The target is a CopG family transcriptional regulator from Halobacteria, possibly a single domain of it. Its binding site is a mostly helical surface bordered by loops, where aromatic side chains lie among charged ones, many of them acidic.

Target sequence: MSSSPQTETYEVTLTRDEQWVAHHVLSNRFDEALDDDETPPEWVLESLEAIEADAETRLTGSQADRLYTALTAYVDRDDAPDGDVVHGSAALETLEGVREA

The binder is a 121-residue nanobody that starts as: QVQLVESGGGMVQPGGSLRLSCAASGFTFRVHAMSWVRRAPGKGPEWVSTIFWTGQFTSYADSVKGRFTISRDNAKNTLYLQMNSLKPEDTALYYCARDPGPTFGRPDAHWGQGTQVTVSS

Predicted complex (target, then binder):
């Protein structure tokens, strides 16, 4: 079956702590846009909703790529709490599997 | 500016119930995880419960599981804690917190001023 990128989603299995770190990264971007008097980027809002939708997270390839990039930047920060680095890195491994598939 | 205002505390006998409320303003409440934290006399802060941004996921400290229920009303920007079967060891100042991640005690968490719960005969 052929599908367009905008309709294809992938299951991304994250633990609750991994979801929380991903959410923290997304909510920070939401807040940063508002602090600059800008509309938060659509991919941020869509990803926030996807993470909360049900027991399993489903993301488009584009959402997974953008989240991967944002999480990488976060866990590489010197001031990221150790727990966030552990759970964020685990989430990155899961997202990497989706991006490579 | 983030503002969190707790209410609903009071004195109650063991086995009693109380419902705490937290009014939130100065941020977009519906996109943030929220927690209740308590501080008993002479002790440091203790995490009680967390609720995710839609209210779909909740978690509890073992000491309150089955007795306390966290909930939120995103239309009213309000967080709640229903406390049943209260015990003397639940006596504490209860804080509402905007909680940015799984690590407890983060310097980037925002806290209210607290509401006192006292459980004694």
């Amino acid at each position: 079956m052929s599908s367009s990128p905008q309709t294809e989603t992938y299951e991304v299995t994250l633990t609750r702590d991994e979801q929380w770190v991903a959410h923290h990264v997304l909510s920070n971007r939401f807040d940063e846009a508002l602090d600059d008097d800008e509309t938060p980027p659509e991919w941020v809002l869509e990803s926030l909703e996807a993470i909360e939708a049900d027991a399993e997270t489903r993301l488009t390839g584009s959402q997974a790529d953008r989240l991967y990039t944002a999480l990488t930047a976060y866990v590489d920060r010197d001031d990221a709490p150790d727990g966030d680095v552990v759970h964020g890195s685990a989430a990155l491994e899961t997202l990497e599997g989706v991006r490579e598939a | 500016q983030v503002q969190l205002v707790e209410s609903g505390g009071g004195m109650v006998q063991p086995g009693g119930s109380l419902r705490l409320s937290c009014a939130a303003s100065g941020f977009t409440f519906r996109v943030h995880a929220m927690s209740w934290v308590r501080r008993a006399p002479g002790k440091g802060p203790e995490w009680v419960s967390t609720i995710f941004w839609t209210g779909q996921f909740t978690s509890y400290a073992d000491s309150v599981k089955g007795r306390f229920t966290i909930s939120r009303d995103n239309a009213k920007n309000t967080l709640y804690l229903q406390m049943n079967s209260l015990k003397p060891e639940d006596t504490a100042l209860y804080y509402c917190a905007r909680d940015p991640g799984p690590t407890f005690g983060r310097p980037d968490a925002h806290w209210g001023q607290g509401t006192q719960v006292t459980v004694s005969s």

Structures are computed rather than measured, as is every verdict on whether binding rises, falls or holds. Residues are numbered sequentially along each chain, not by an antibody scheme. Each variant is made from, and compared with, the template, meaning the best design so far.

In the starting model, the binder's Ala33, Thr50, Phe52, Asp99 and Pro102 gather around target Trp20. CDR1 also meets target His23, Phe30 and Asp31, CDR2 reaches Arg16 and Glu52, and CDR3 extends to Pro81 and Asp84.

Changing Asp99 to Val in CDR3 probably gives about as good a binder as the template. Aspartate rests against target Trp20, whereas valine only grazes it, so that contact seems to contribute little here. The substitution is not kept.

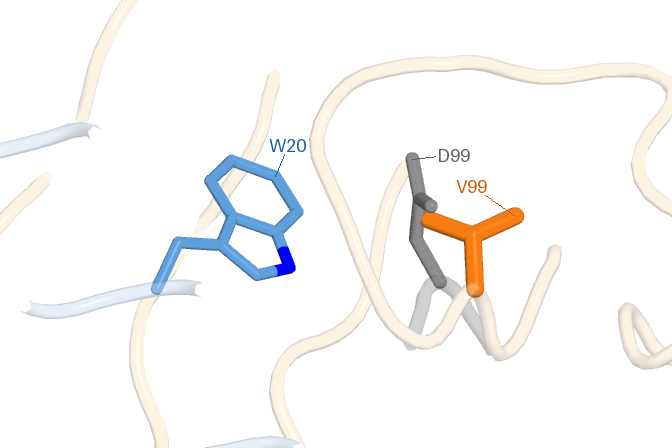
Asp99 to Val beside target Trp20, with the old side chain gray, the new one orange and the target blue. The close-ups each come from a single predicted structure, whose polar contacts are dashed; the text goes by what most predictions agree on, which may be fewer bonds.

Ala33 to Arg in CDR1, with Pro100 to Asp and Gly101 to Leu in CDR3, is predicted to reduce affinity sharply. Ala33 lies against target Trp20 and the other two brush it. The variant has no reliable pose; crowding around the tryptophan is plausible, but no single substitution can be blamed.

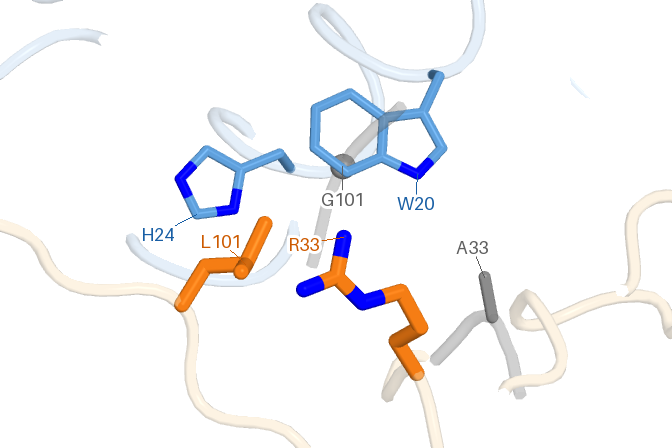
Ala33 to Arg and Gly101 to Leu, with target Trp20 and His24.

Gly101 to Asn is expected to keep roughly the template's affinity. Glycine hardly reaches target Trp20 and asparagine finds no lasting partner, so little is lost or gained. The template stays.

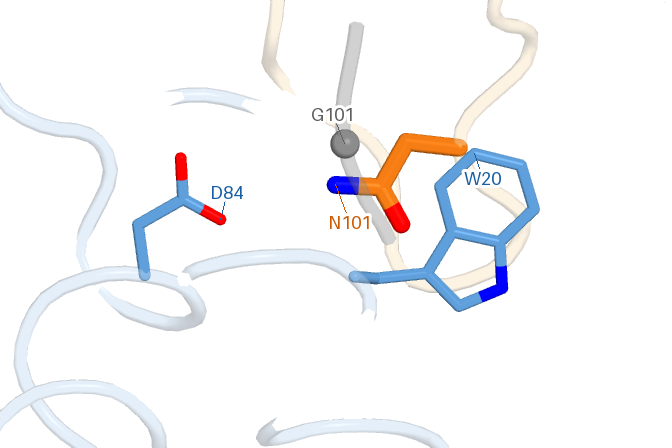
Gly101 to Asn, with target Trp20 and Asp84.

With Phe57 to Glu in CDR2, the binder is modelled to grip less tightly. The phenyl ring lies against target Arg16, and although glutamate could in principle pair with arginine, no dependable pose emerges. This spot may prefer a ring to a complementary charge.

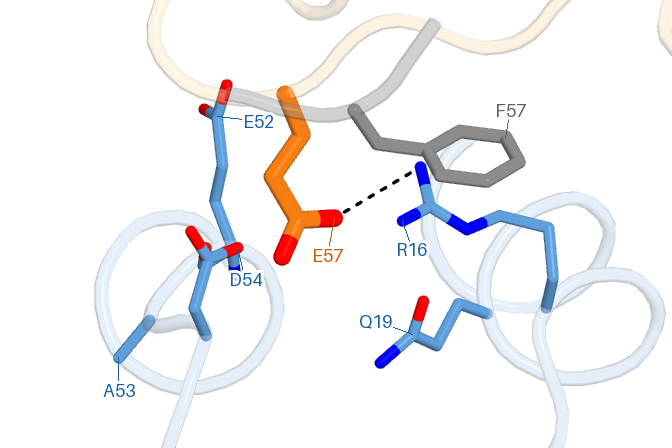
Phe57 to Glu, with target Arg16, Gln19 and Glu52 through Asp54.

Ala33 to Pro appears to impair predicted binding. Alanine touches target Trp20, while the proline variant cannot be placed with confidence. Proline restricts the backbone and removes an amide hydrogen, either of which might disturb the end of CDR1.

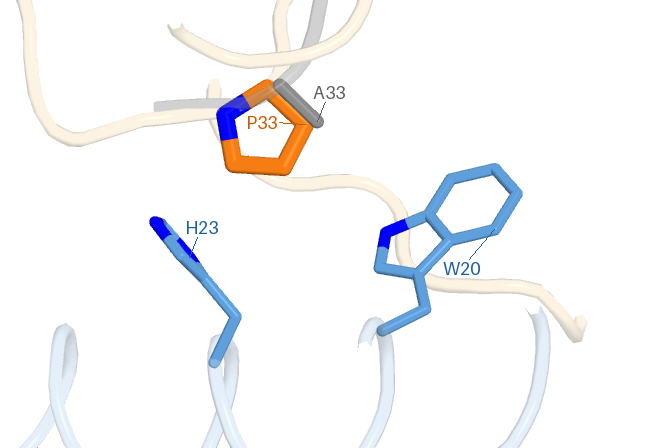
Ala33 to Pro, with target Trp20 and His23.

Gly101 to Ile seems to hurt computed binding. Glycine's glancing contact with target Trp20 gives way to an uncertain pose. Since asparagine is tolerated on this template, the branched hydrophobic side chain may be harder for the loop to accommodate.

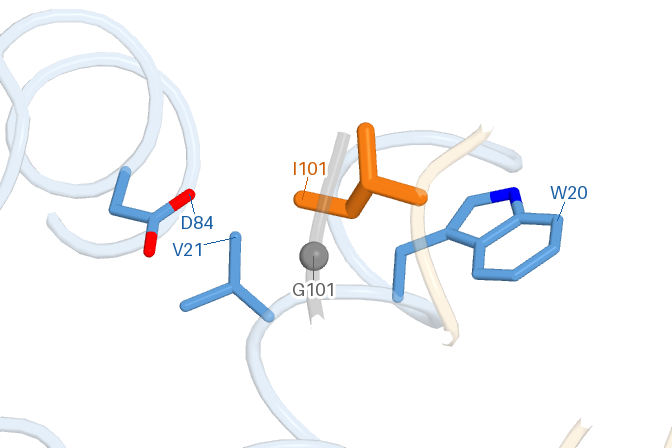
Gly101 to Ile, with target Trp20, Val21 and Asp84.

Combining Thr50 to Ile and Trp53 to Tyr in CDR2 with Pro102 to Arg in CDR3 gives a predicted binder about equal to the template. Ile50 and Arg102 stay on target Trp20, and the arginine forms a salt bridge with target Asp17. Position 53 trades packing against target His23, Ile51 and Glu52 for Leu48, Glu49 and a backbone hydrogen bond to Glu52. The backbone bond from binder Val31 moves from target His23 to Ser27. Gains and losses may cancel, and none of the three is kept.

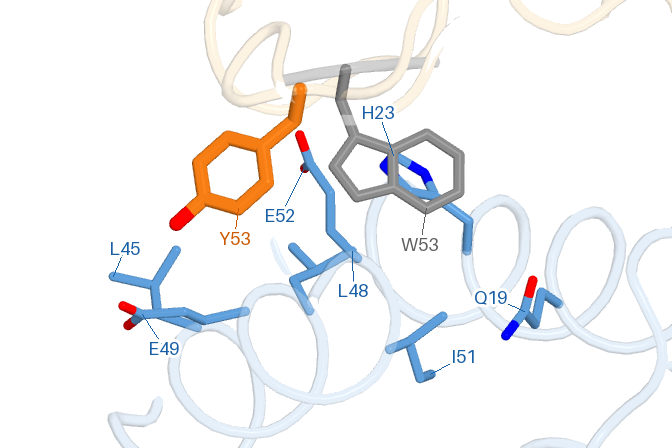
Trp53 to Tyr, with target residues including His23, Leu48, Glu49, Ile51 and Glu52.

Val31 to Thr in CDR1, with Arg106 to Met and Asp108 to Asn in CDR3, is predicted to reduce affinity. In the template, Val31 contacts target His23 and Phe30, Arg106 bonds to target His24 and Asp84, and Asp108 skims that same His24. Methionine cannot keep the salt bridge to Asp84, a possible cause, though the new pose is unreliable and the effects cannot be separated.

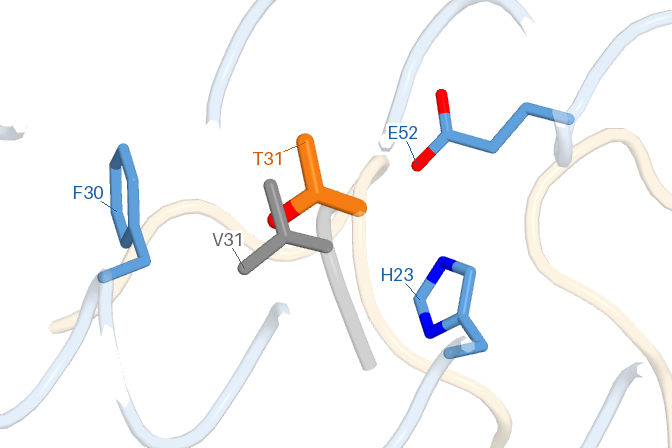
Val31 to Thr, with target His23, Phe30 and Glu52.

The Phe57 to Trp variant is expected to gain affinity. Both rings lie against target Arg16, but the broader indole probably offers a better surface for packing and cation–π attraction, consistent with glutamate's poor showing here. This variant becomes the template.

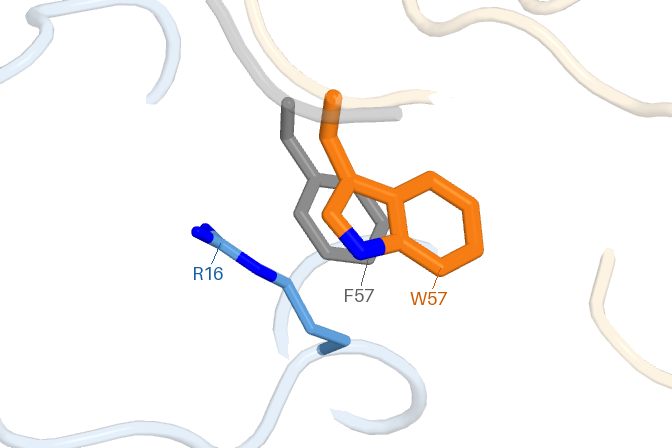
Phe57 to Trp, with target Arg16.

With Arg98 to Phe, at the base of CDR3, the modelled grip weakens. In the current template the arginine forms a salt bridge with target Asp31, while phenylalanine makes no consistent contact. Losing the charge pair is the likely cost.

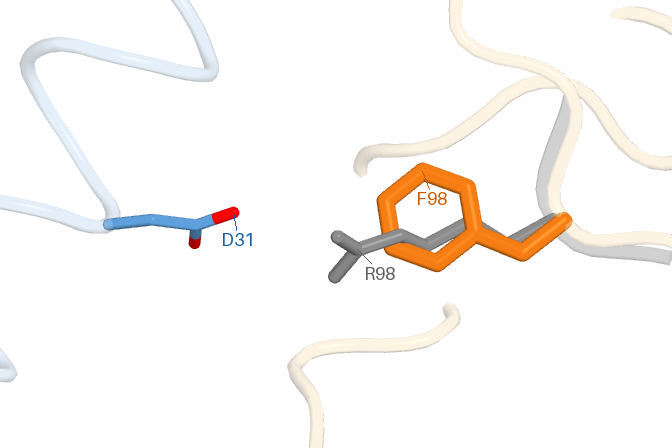
Arg98 to Phe, with target Asp31.

Thr50 to Phe, Trp53 to Leu and Pro102 to Trp together appear to impair predicted binding. Both new rings touch target Trp20, and Trp102 also reaches target Gly83 and His87. Leu53 gives up target Gln19 and Trp20, keeps His23, adds Leu48 and makes a backbone hydrogen bond to Glu52. Contacts remain plentiful and do not readily explain the decline.

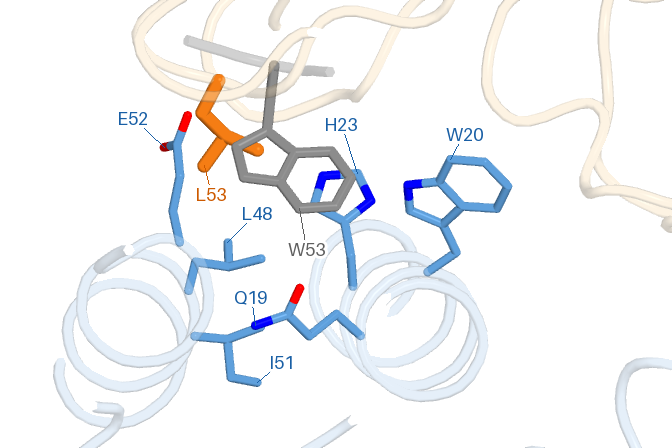
Trp53 to Leu, with target residues including Gln19, Trp20, His23, Leu48 and Glu52.

Gly101 to Glu seems to hurt computed binding badly. The template has only a faint contact with target Trp20 here, and the variant lacks a trustworthy pose. Beyond adding bulk, a carboxylate may be repelled by target Asp17 and Asp84.

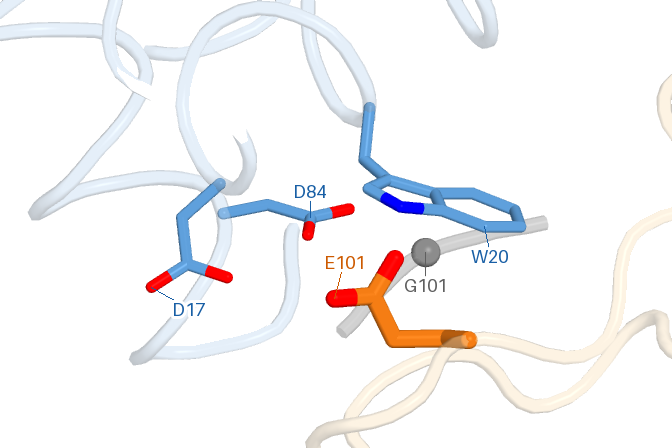
Gly101 to Glu, with target Asp17, Trp20 and Asp84.

Gly101 to Asn, now on the Trp57 template, is predicted to be the weaker binder. Asparagine settles against target Trp20, which glycine only brushes, and binder Phe104 picks up target Asp17, Gly83 and His87. These additions do not account for the loss. The same substitution is neutral on the starting design, so its tolerance seems to depend on the background.

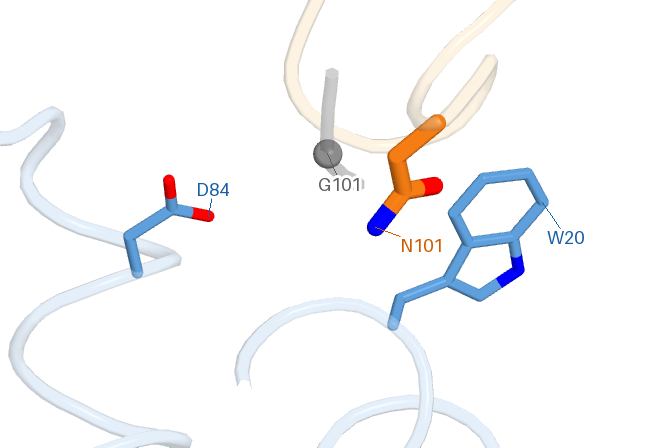
Gly101 to Asn, with target Trp20 and Asp84.

Ala33 to Arg, Asp99 to Phe and Asp108 to Leu are together predicted to reduce affinity greatly. Ala33 and Asp99 flank target Trp20, Asp108 just reaches target His24, and no credible pose survives their replacement. Both variants carrying Arg33 fare very poorly, which casts suspicion on it, but neither isolates it.

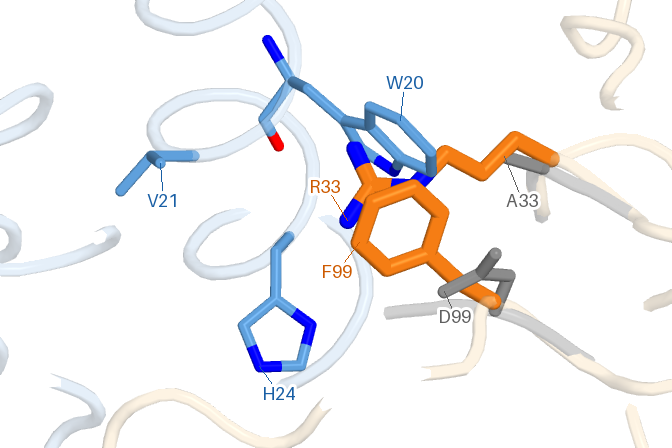
Ala33 to Arg and Asp99 to Phe, laid onto the earlier design's pose, with target Trp20, Val21 and His24.

The CDR2 variant Phe52 to Leu is expected to lose affinity. Leucine retains the contact with target Trp20 and adds one with Arg16, so the loss is not one of partners. A flat aromatic ring may simply fit the tryptophan better.

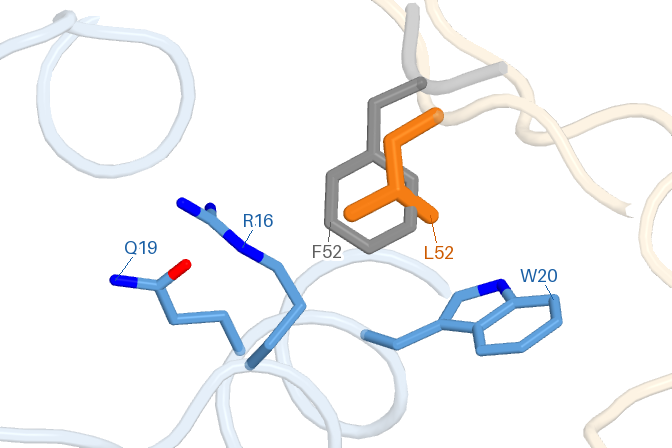
Phe52 to Leu, with target Arg16, Gln19 and Trp20.

With Trp53 to His, the binder is modelled to grip more tightly. Tryptophan leans on target Gln19, Trp20, His23 and Glu52, whereas the smaller histidine hydrogen-bonds to His23 and Glu52 and touches Leu48. Binder Phe52 gains target His23, and framework Trp47 meets target Trp20 as binder Ala33 leaves it. Polar bonding and a closer fit of the neighbours may both contribute. His53 joins Trp57 in the template.

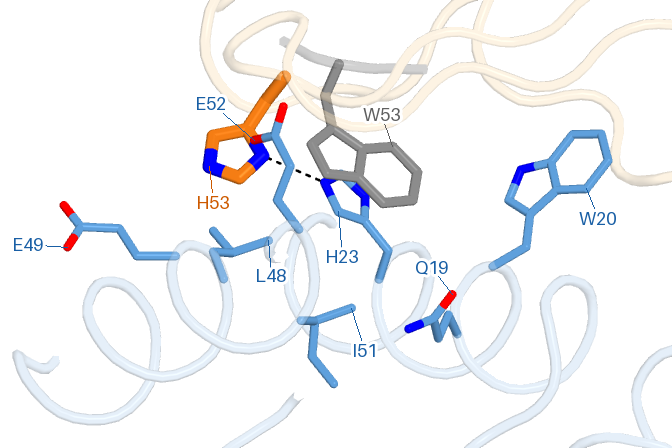
Trp53 to His, with target residues including Gln19, Trp20, His23, Leu48 and Glu52.

Thr28 to Ile, His53 to Gly and Gly105 to Asp, one in each CDR, appear to improve predicted binding greatly. Ile28 extends a hydrophobic contact from target Phe30 to Leu34, and Asp105 rests on target Pro81, which glycine scarcely touches. Gly53 gives up histidine's side-chain contacts for a backbone hydrogen bond to target Glu52, while binder Gly55 and Gln56 lose theirs to that residue. Binder Trp47, Phe52 and Trp57 gain target Arg16, Ile51 and Gln19 respectively, suggesting that CDR2 reseats. The credit cannot be divided, and all three substitutions enter the template.

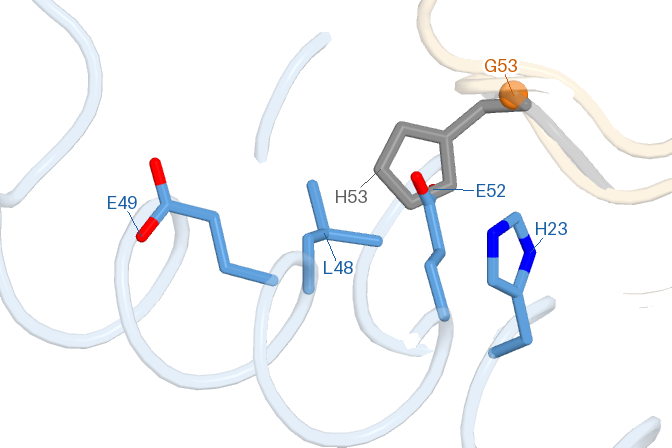
His53 to Gly, with target His23, Leu48, Glu49 and Glu52.

Arg106 to Leu seems to hurt computed binding severely. Arginine lies along target His24 and forms a salt bridge with Asp84; leucine holds neither, and binder Asp99 also loses its hydrogen bond to target His24. This lone substitution suggests that the arginine anchors CDR3.

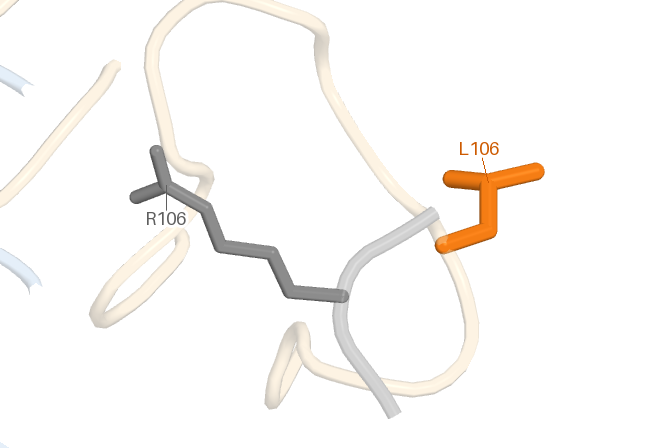
Arg106 to Leu, with the old binder laid onto the new pose and no target residue near enough to draw.

Phe52 to Met, Gln56 to Gly and Asp105 to Arg give a much weaker predicted binder. Methionine keeps target Trp20, His23 and Glu52 but loses Gln19 and Ile51. Position 56 remains marginal, Arg105 still touches target Pro81, and binder Trp57 loses target Glu52. Removal of the ring at 52 is a plausible cause, echoing the leucine result, though the other substitutions may share the blame.

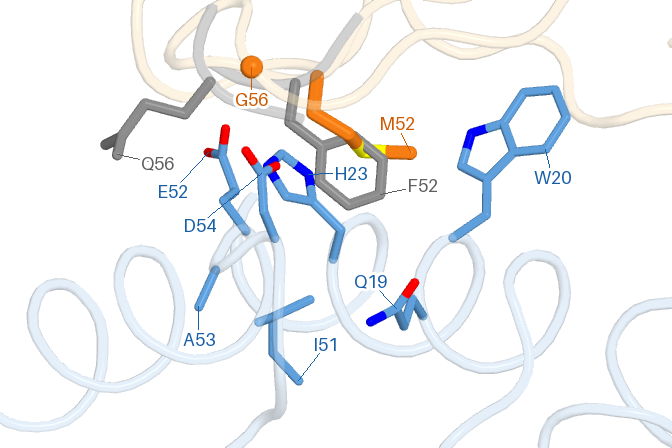
Phe52 to Met and Gln56 to Gly, with target Gln19, Trp20, His23 and Ile51 through Asp54.

The best design overall carries Thr28 to Ile, Trp53 to Gly, Phe57 to Trp and Gly105 to Asp. It is predicted to bind far better than the start, with a confidently modelled interface.

Its sequence is: QVQLVESGGGMVQPGGSLRLSCAASGFIFRVHAMSWVRRAPGKGPEWVSTIFGTGQWTSYADSVKGRFTISRDNAKNTLYLQMNSLKPEDTALYYCARDPGPTFDRPDAHWGQGTQVTVSS

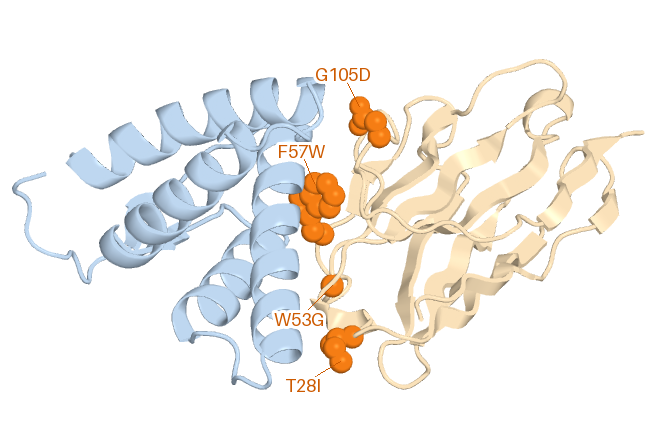
The whole final complex, with the target pale blue, the binder pale orange and side chains that differ from the start as orange spheres.

The predictions favor a binder that surrounds target Trp20, here with Trp47, Thr50, Phe52, Asp99 and Pro102. In CDR2 they prefer phenylalanine at 52 and tryptophan at 57, the latter against target Arg16. Position 53 does not need bulk: histidine outperforms tryptophan, and the best design has glycine, which joins Thr54 in hydrogen-bonding to target Glu52.

Around that core, the models favor arginine at 106 for target Asp84 and at 98, where it can pair with target Asp31. Ile28 against target Phe30 and Leu34, and Asp105 against target Pro81, belong to the best combination, although neither they nor Gly53 are tested alone.

The predictions argue against removing either arginine, replacing the rings at 52 or 57 with nonaromatic side chains, or putting proline, and possibly arginine, at 33. Position 101 is safest as glycine and fares especially poorly as glutamate. Added contacts do not by themselves signal better predicted binding to this target.